The target is a DUF411 domain-containing protein from Microbulbifer.

Target sequence: MVVYKHPLCFCCKKWIRYLEEKGLDVQPISRMDMRGVKGHWHLPPGMTSCHTAVWRQQYVFEGHVPARYIRRFLLDPPPGALGLAVPGMPVGSPGMYDGKTFEPYTIYLLLRDGDYRYYTRVEAPE

Starting minibinder: DEALSELYKSEKMYFAQLKSIAEFAKGNPADREEAREAAALYLARAKYMTPSERRFLDAIERGDDAEELLKDPEFRKAAKKEYRALMKKLRQ

Predicted complex (target, then binder):
């Protein structure tokens, strides 16, 4: 899985390390300008984060998505799905968790038609 | 630059990014070198940079304790003011 990130995004580096610890194969690519990557995949306004992960040029995982939901999605992708998004950088998401503070956050299903919908909610750190 | 806009989308995210850089700069030798190289690249290539951001990244590049800057109330106050001014300018 290829992960596009800004060079200064060390929360992205923490997320990449988390994925590697979970047994996912990750190839980071640093870009000073992420607009081309996010535009190529037609990410909806409001569904963007600090990094964009691309699985086999087929699916997008935008932001700090937990590995268990990446795997669950890949086992049975919903019809018309582009991937999953965690907008922004929620405190306590993978790569953002300091061991103390957690803010519940929503994972959204991205659709290839440019729409998005609720996928699940994360109420606790891993 | 949209990628930079995502990193600095809110004041909370802005300081979270600076904290993450400082943590890596205090890590193992590989993490320290990566933080210094990223700071050097950004200092050389960035289109927009506040004075406090420059001071912070200069400290990272030199191997100084940039985390102490994040604890300094005067640094944080200046950084907040500069961040708000830059975001207001960019959103016009």
């Amino acid at each position: 899985m290829v992960v596009y990130k800004h060079p200064l995004c060390f929360c992205c580096k923490k997320w990449i390390r988390y994925l590697e610890e979970k047994g996912l194969d990750v190839q980071p690519i640093s870009r000073m300008d992420m607009r081309g990557v996010k535009g190529h995949w037609h990410l909806p306004p409001g569904m963007t984060s600090c990094h964009t992960a691309v699985w086999r040029q087929q699916y997008v995982f935008e932001g700090h998505v937990p590995a268990r939901y990446i795997r669950r999605f890949l086992l049975d992708p919903p019809p018309g799905a582009l991937g999953l998004a965690v907008p922004g950088m929620p405190v306590g998401s993978p790569g953002m968790y300091d061991g103390k503070t957690f803010e519940p956050y929503t994972i959204y299903l991205l659709l290839r038609d440019g729409d998005y919908r609720y996928y699940t909610r994360v109420e606790a750190p891993e | 630059d949209e990628a930079l806009s995502e990193l600095y989308k809110s004041e909370k995210m802005y300081f979270a990014q600076l904290k993450s850089i400082a943590e890596f700069a205090k890590g193992n030798p590989a993490d320290r070198e990566e933080a210094r190289e990223a700071a050097a690249l950004y200092l050389a290539r960035a289109k927009y940079m506040t004075p406090s951001e420059r001071r912070f990244l200069d400290a990272i590049e030199r191997g100084d304790d940039a985390e102490e800057l994040l604890k300094d109330p005067e640094f944080r106050k200046a950084a907040k003011k500069e961040y708000r001014a830059l975001m207001k300018k960019l959103r016009q």

Every structure and every effect on binding described here was computed, not measured.

Trial 1 changed the binder with E23W+F24Q+D31W. F24 had rested against the target's F10, K13 and K14, while E23 and D31 formed salt bridges with its K14 and R17. These changes were predicted to strongly disfavor binding, and the model could not place the variant reliably. Removing an aromatic ring and the acids beside it probably left this basic patch poorly matched.

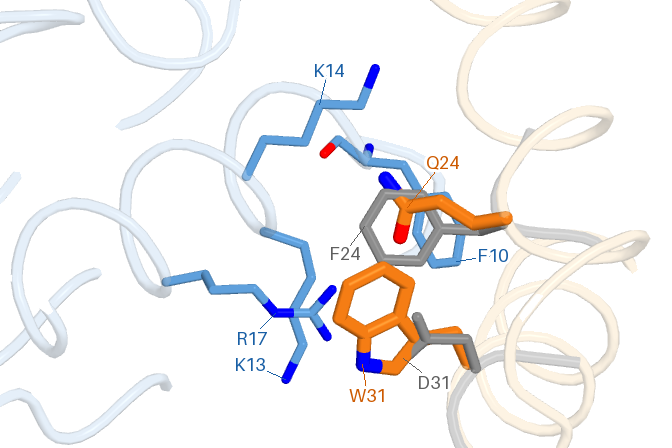
F24Q and D31W laid onto the earlier pose near the target's F10, K13, K14 and R17, with old side chains gray, new ones orange and target residues blue. Dashes in these pictures mark polar contacts in a single prediction; the text follows the consensus of the predictions, so the two can differ.

Trial 2 returned to the start for Q17M+R45K. Q17, in the binder's first helix, had grazed the target's L8, F10, C11 and M89, and R45, in the second, had brushed its M32. By the model's reckoning, this was a stronger binder, and it became the best design so far. Both new residues made only faint contact, though the binder's N-terminal loop gained a backbone hydrogen bond to the target's D33. The contacts offered no clear explanation.

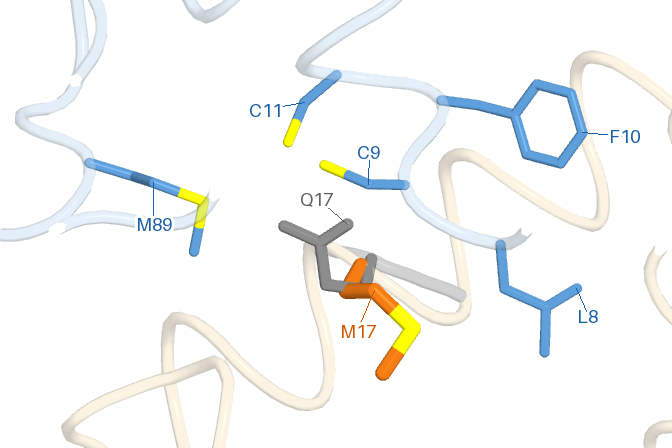
Q17M beside the target's L8, C9, F10, C11 and M89.

Trial 3 tried E34L+L57Y. E34 had leaned on the target's F10 and paired with its K13, while L57, in the third helix, touched its L8. Once these changes were introduced, the predicted interaction weakened sharply, and they were dropped. No dependable pose emerged. Leucine cannot form a salt bridge, and tyrosine may have brought a hydroxyl into a greasy spot.

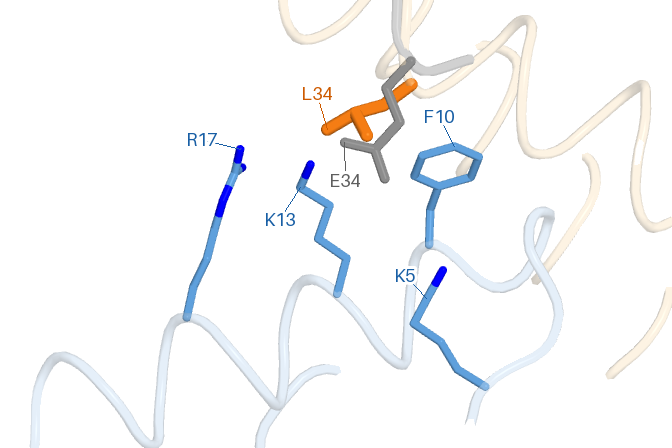
E34L laid onto the earlier pose near the target's K5, F10, K13 and R17.

Trial 4 made K9H+I21M+L57F. K9, in the N-terminal loop, had only skimmed the target's P45 and T48. I21 sat against its L8 and F10, and L57 against L8. The computed verdict was a large improvement, and all three changes were carried forward. H9 hydrogen-bonded to the target's T48, including its backbone, while M21 and F57 kept their predecessors' partners. The binder's E6 also gained a salt bridge to the target's R35, and L7 settled against its M34 and C50. A better anchored loop and a snugger fit around L8 could both have contributed.

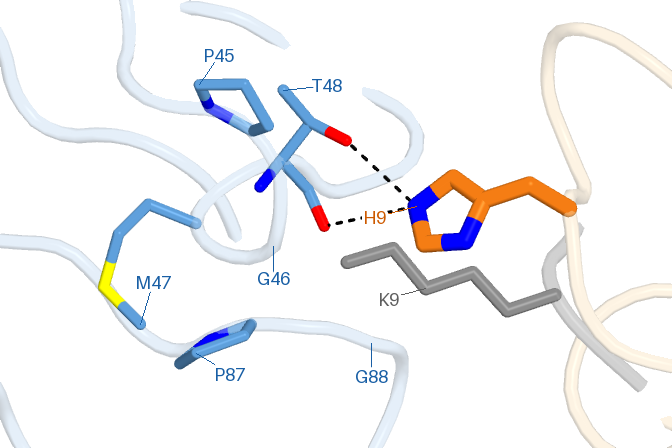
K9H beside the target's P45, G46, M47, T48, P87 and G88.

Trial 5 introduced E2R+M17H. E2 had lain along the target's D33, M34 and R35, hydrogen-bonding to the M34 backbone despite the like charge of D33. M17 lightly touched the target's L8 and M89. The pair was predicted to count heavily against binding and was discarded. R2 kept only R35, itself positive. H17 found the target's C9 and L8 backbone, but the binder's S20 lost its hydrogen bond to the C11 backbone. The loop seemed to have traded one charge conflict for another while losing its grip.

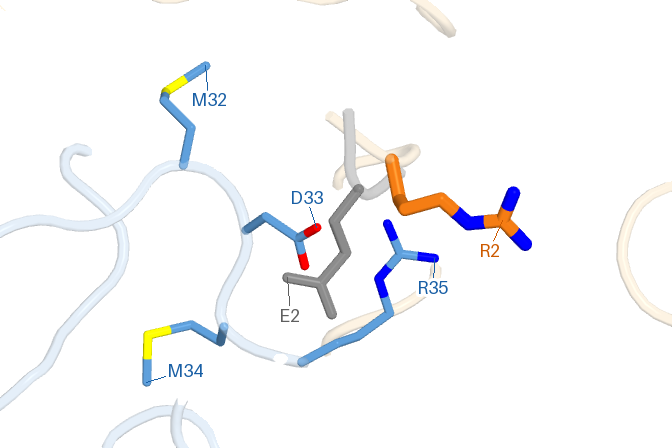
E2R near the target's M32, D33, M34 and R35.

Trial 6 tested Y8H+A16N. Y8, in the loop, had nestled against the target's C50 and M89, and A16 just reached its M89 and M96. The model rated this a far weaker binder than the best design so far, which stayed in place. The variant's position on the target was uncertain. Polar replacements plausibly suited these sulfur-rich, hydrophobic surroundings poorly.

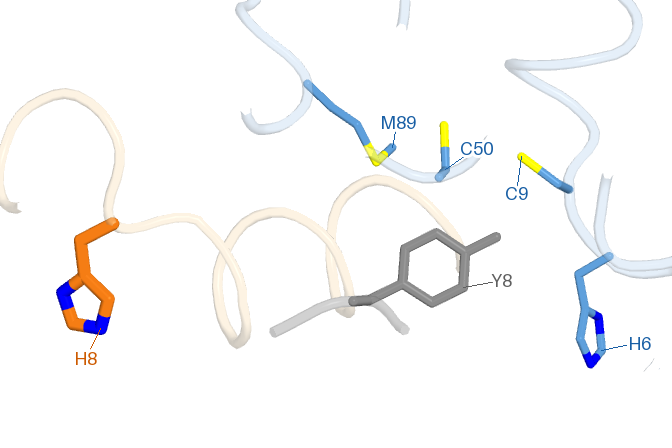
Y8H laid onto the earlier pose near the target's H6, C9, C50 and M89.

Trial 7 combined M13I+A35P. M13 had stretched across the target's S49, G88 and M89, while A35 was in faint contact with its F10. The modelled interaction weakened greatly, and neither change was kept. P35 met F10, but I13 no longer reached S49, and the binder lost the E6 salt bridge and H9's bond to the target's T48 backbone. Branched isoleucine may have lacked methionine's reach, and proline may have strained the second helix.

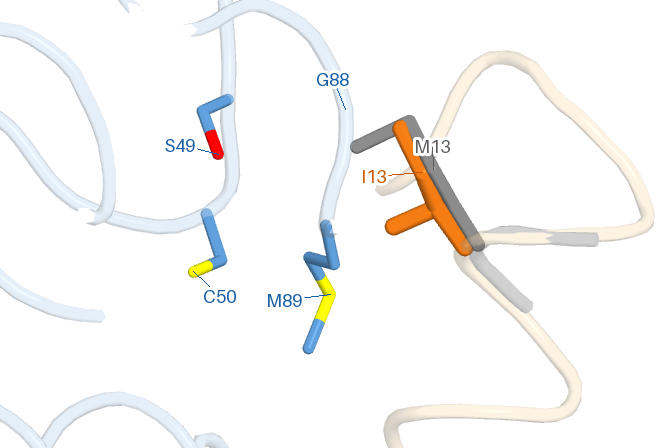
M13I beside the target's S49, C50, G88 and M89.

Trial 8 made E23D+F24M+L41E. In the best design so far, E23 only grazed the target's K14, F24 spanned its F10, K13, K14 and R17, and L41 lay on its P7. The prediction was a major setback, so the changes were set aside. D23 had no stable partner, M24 retained only F10, and E41 put a charge against P7. Methionine apparently could not replace a flat ring lying across the hydrocarbon stems of lysine and arginine.

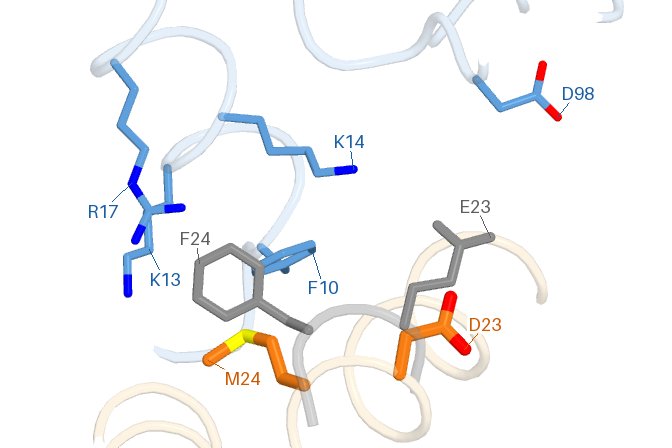
F24M and E23D with the target's F10, K13, K14, R17 and D98.

Trial 9 tried K19R+E34S+A38Y. K19 had no regular contact with the target, E34 paired with its K13, and both E34 and A38 touched its F10. These changes were expected to strongly disfavor binding and went no further. The model found no convincing arrangement. Serine gave up the charge that matched K13, and tyrosine may have been too bulky beside F10.

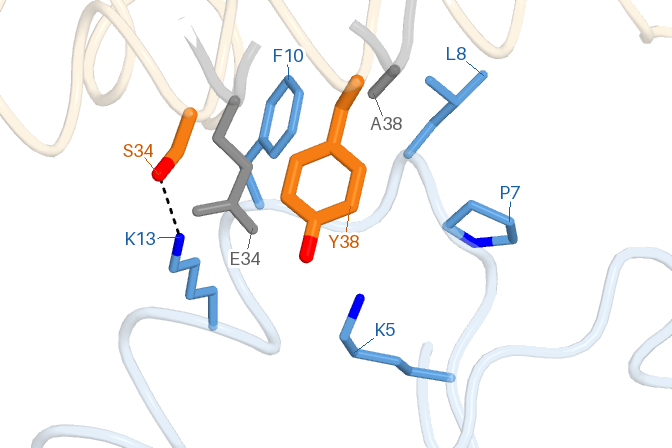
A38Y and E34S with the target's K5, P7, L8, F10 and K13.

Trial 10 introduced E34D+M87R. E34 had been touching the target's F10 and K13, whereas the binder's M87, in the fifth helix, had no lasting target contact. By the model's estimate, the variant bound more strongly, and it became the best design so far. D34 kept the salt bridge and the F10 contact, and the binder's S20 now met F10 too. The shorter acid may have allowed a closer fit, although an indirect effect of R87, still off the interface, could not be excluded.

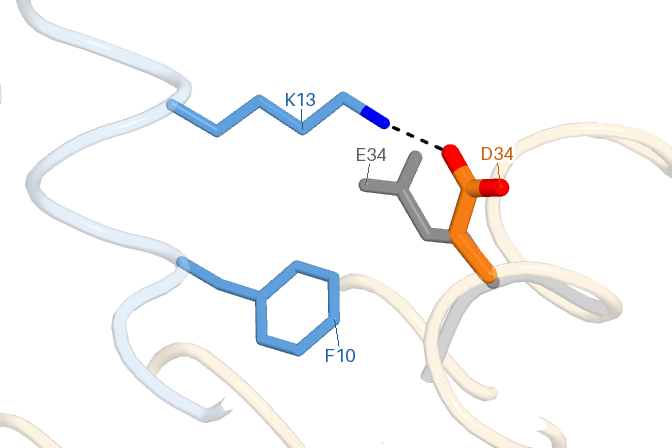
E34D beside the target's F10 and K13.

Trial 11 tested D1E+E23T+A38V. D1 had sat near the target's D33 and bonded through its backbone to R35. E23 was again paired with the target's K14, and A38 touched its F10. With these changes the predicted interaction weakened, and they were not retained. E1 kept the backbone bond and V38 added the target's P7 and L8, but T23 lost the salt bridge and the binder's L41 came off P7. Valine may simply have displaced a neighbor's packing.

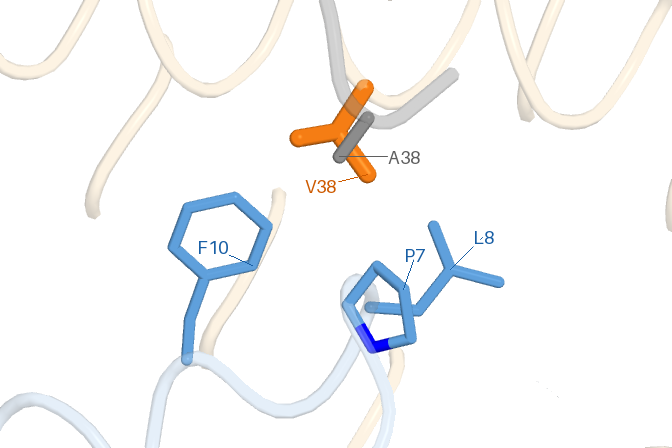
A38V beside the target's P7, L8 and F10.

Trial 12 paired L7A+D34E. L7 had tucked against the target's H6, M34 and C50, and D34 met its F10 and K13. The computed result was a large setback, leaving the best design so far unchanged. E34 held both partners, but A7 lost touch with the target. The missing leucine was the likelier cause, since alanine could not fill that hydrophobic site.

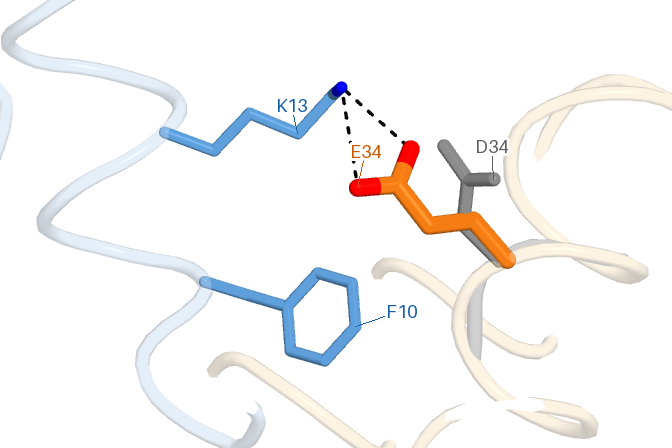
D34E beside the target's F10 and K13.

Trial 13 made F24I+A38L. Both old residues had touched the target's F10, with F24 also covering its K13, K14 and R17. The changes were predicted to work strongly against binding and were abandoned. No trustworthy pose was found. Both replacements were hydrophobic, which suggested a problem of shape: isoleucine lacks the broad ring, and leucine needs much more room than alanine.

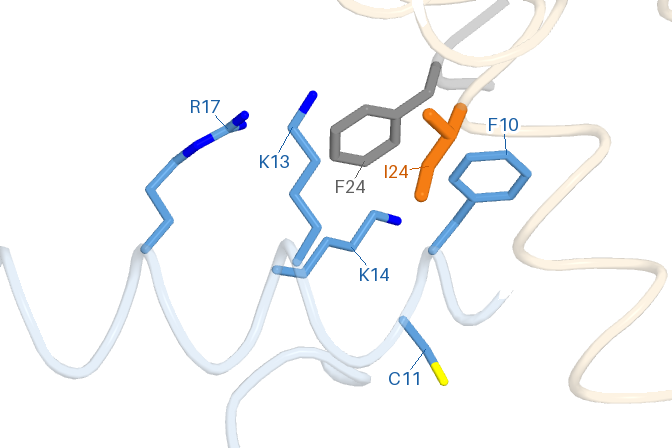
F24I laid onto the earlier pose near the target's F10, C11, K13, K14 and R17.

Trial 14 combined H9S+M17Q+M21I, the latter two restoring starting residues. H9 had hydrogen-bonded to the target's T48, M17 brushed its L8 and M89, and M21 lay on its L8 and F10. The model judged this a much weaker binder, and it was rejected. I21 kept the same partners and Q17 skimmed the target's F10 and C11. S9 made no stable contact, and the binder's D1 and E2 lost hydrogen bonds. Serine was probably too short to anchor the loop, though the reversions may have mattered too.

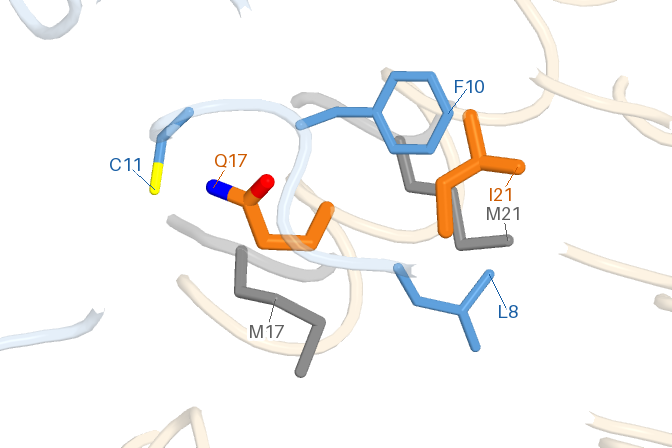
M21I and M17Q beside the target's L8, F10 and C11.

Trial 15 tried D34E+A35I. D34 had paired with the target's K13 and touched its F10, which A35 only just reached. Once both were swapped, the modelled interaction weakened, so the earlier residues stayed. The salt bridge survived and I35 pressed on F10, but the binder's S20 and M21 lost contact with that ring. Added bulk on the second helix may have nudged it away from the first.

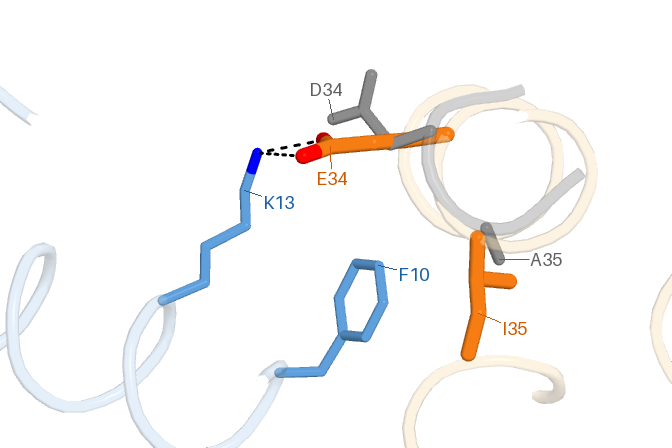
D34E and A35I beside the target's F10 and K13.

Trial 16 introduced D1M+E23N+F57M. D1 had made a backbone bond to the target's R35, E23 paired with its K14, and F57 rested on its L8. The predicted outcome was a severe setback, and the changes were left behind. M57 still met L8, but N23 had no partner. M1 moved onto the target's H6, P7, L8 and M32, while the binder's L4 lost H6 and L7 lost C50. The greasy terminus appeared to compete with the loop's existing packing.

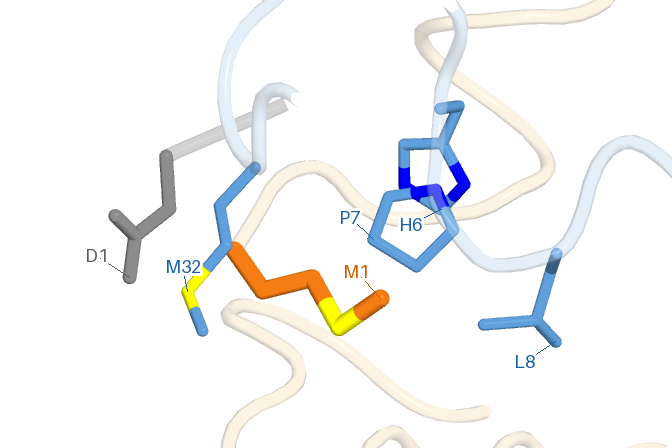
D1M near the target's H6, P7, L8 and M32, with the old binder laid onto the new pose.

Trial 17 tested K12L+D34M. K12, in the first helix, had formed a salt bridge with the target's E103, and D34 another with its K13. The pair was predicted to strongly disfavor binding and was not kept. L12 had no steady partner, M34 merely leaned on K13, and backbone bonds from the binder's D1 and E2 disappeared. Losing charge pairing at both sites was the likely cost.

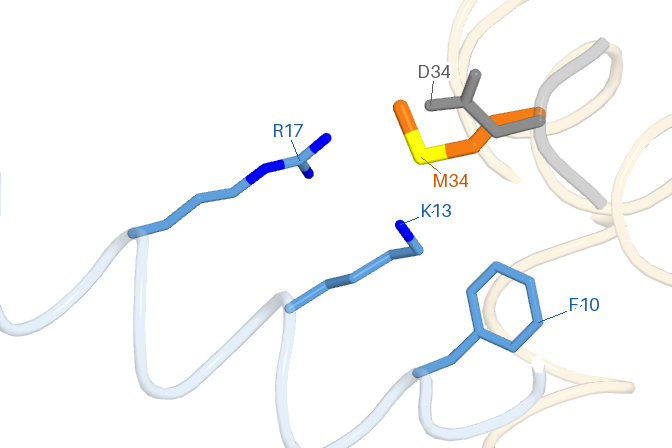
D34M beside the target's F10, K13 and R17.

The best design overall came from trial 10. It carried K9H+Q17M+I21M+E34D+R45K+L57F+M87R and was predicted to bind far better than the start, with a confidently modelled interface.

Final sequence: DEALSELYHSEKMYFAMLKSMAEFAKGNPADREDAREAAALYLAKAKYMTPSERRFFDAIERGDDAEELLKDPEFRKAAKKEYRALRKKLRQ

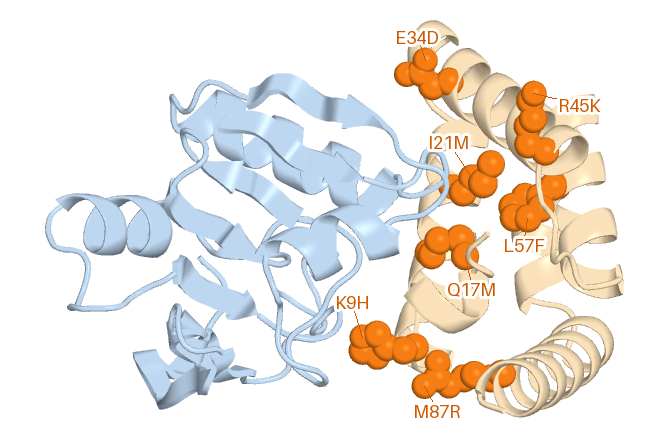
The final complex, with the target pale blue, the binder pale orange and side chains that differ from the start as orange spheres.

Because changes always came in groups, the lessons for single positions remain inferences. The predictions favored a close hydrophobic fit around the target's P7, L8 and F10, supplied by the binder's M21, L41, Y42 and F57, with a broad aromatic ring at 24 and small residues at 35 and 38. They also favored a well anchored N-terminal loop, with leucine at 7 and tyrosine at 8 against the target's C50, and histidine at 9 bonding to its T48. Just beyond, flexible M13 reached across the target's S49, G88 and M89.

Around that core, the predictions favored matched charges: binder acids at 6, 23, 31 and 34 facing the target's R35, K14, R17 and K13, with aspartate in the best design at 34, and lysine at 12 facing its E103. They argued against removing those pairings, replacing F24, shrinking the loop's anchors, making position 1 greasy or position 2 positive, and adding bulk beside the target's F10, where new contacts tended to come at the expense of existing ones.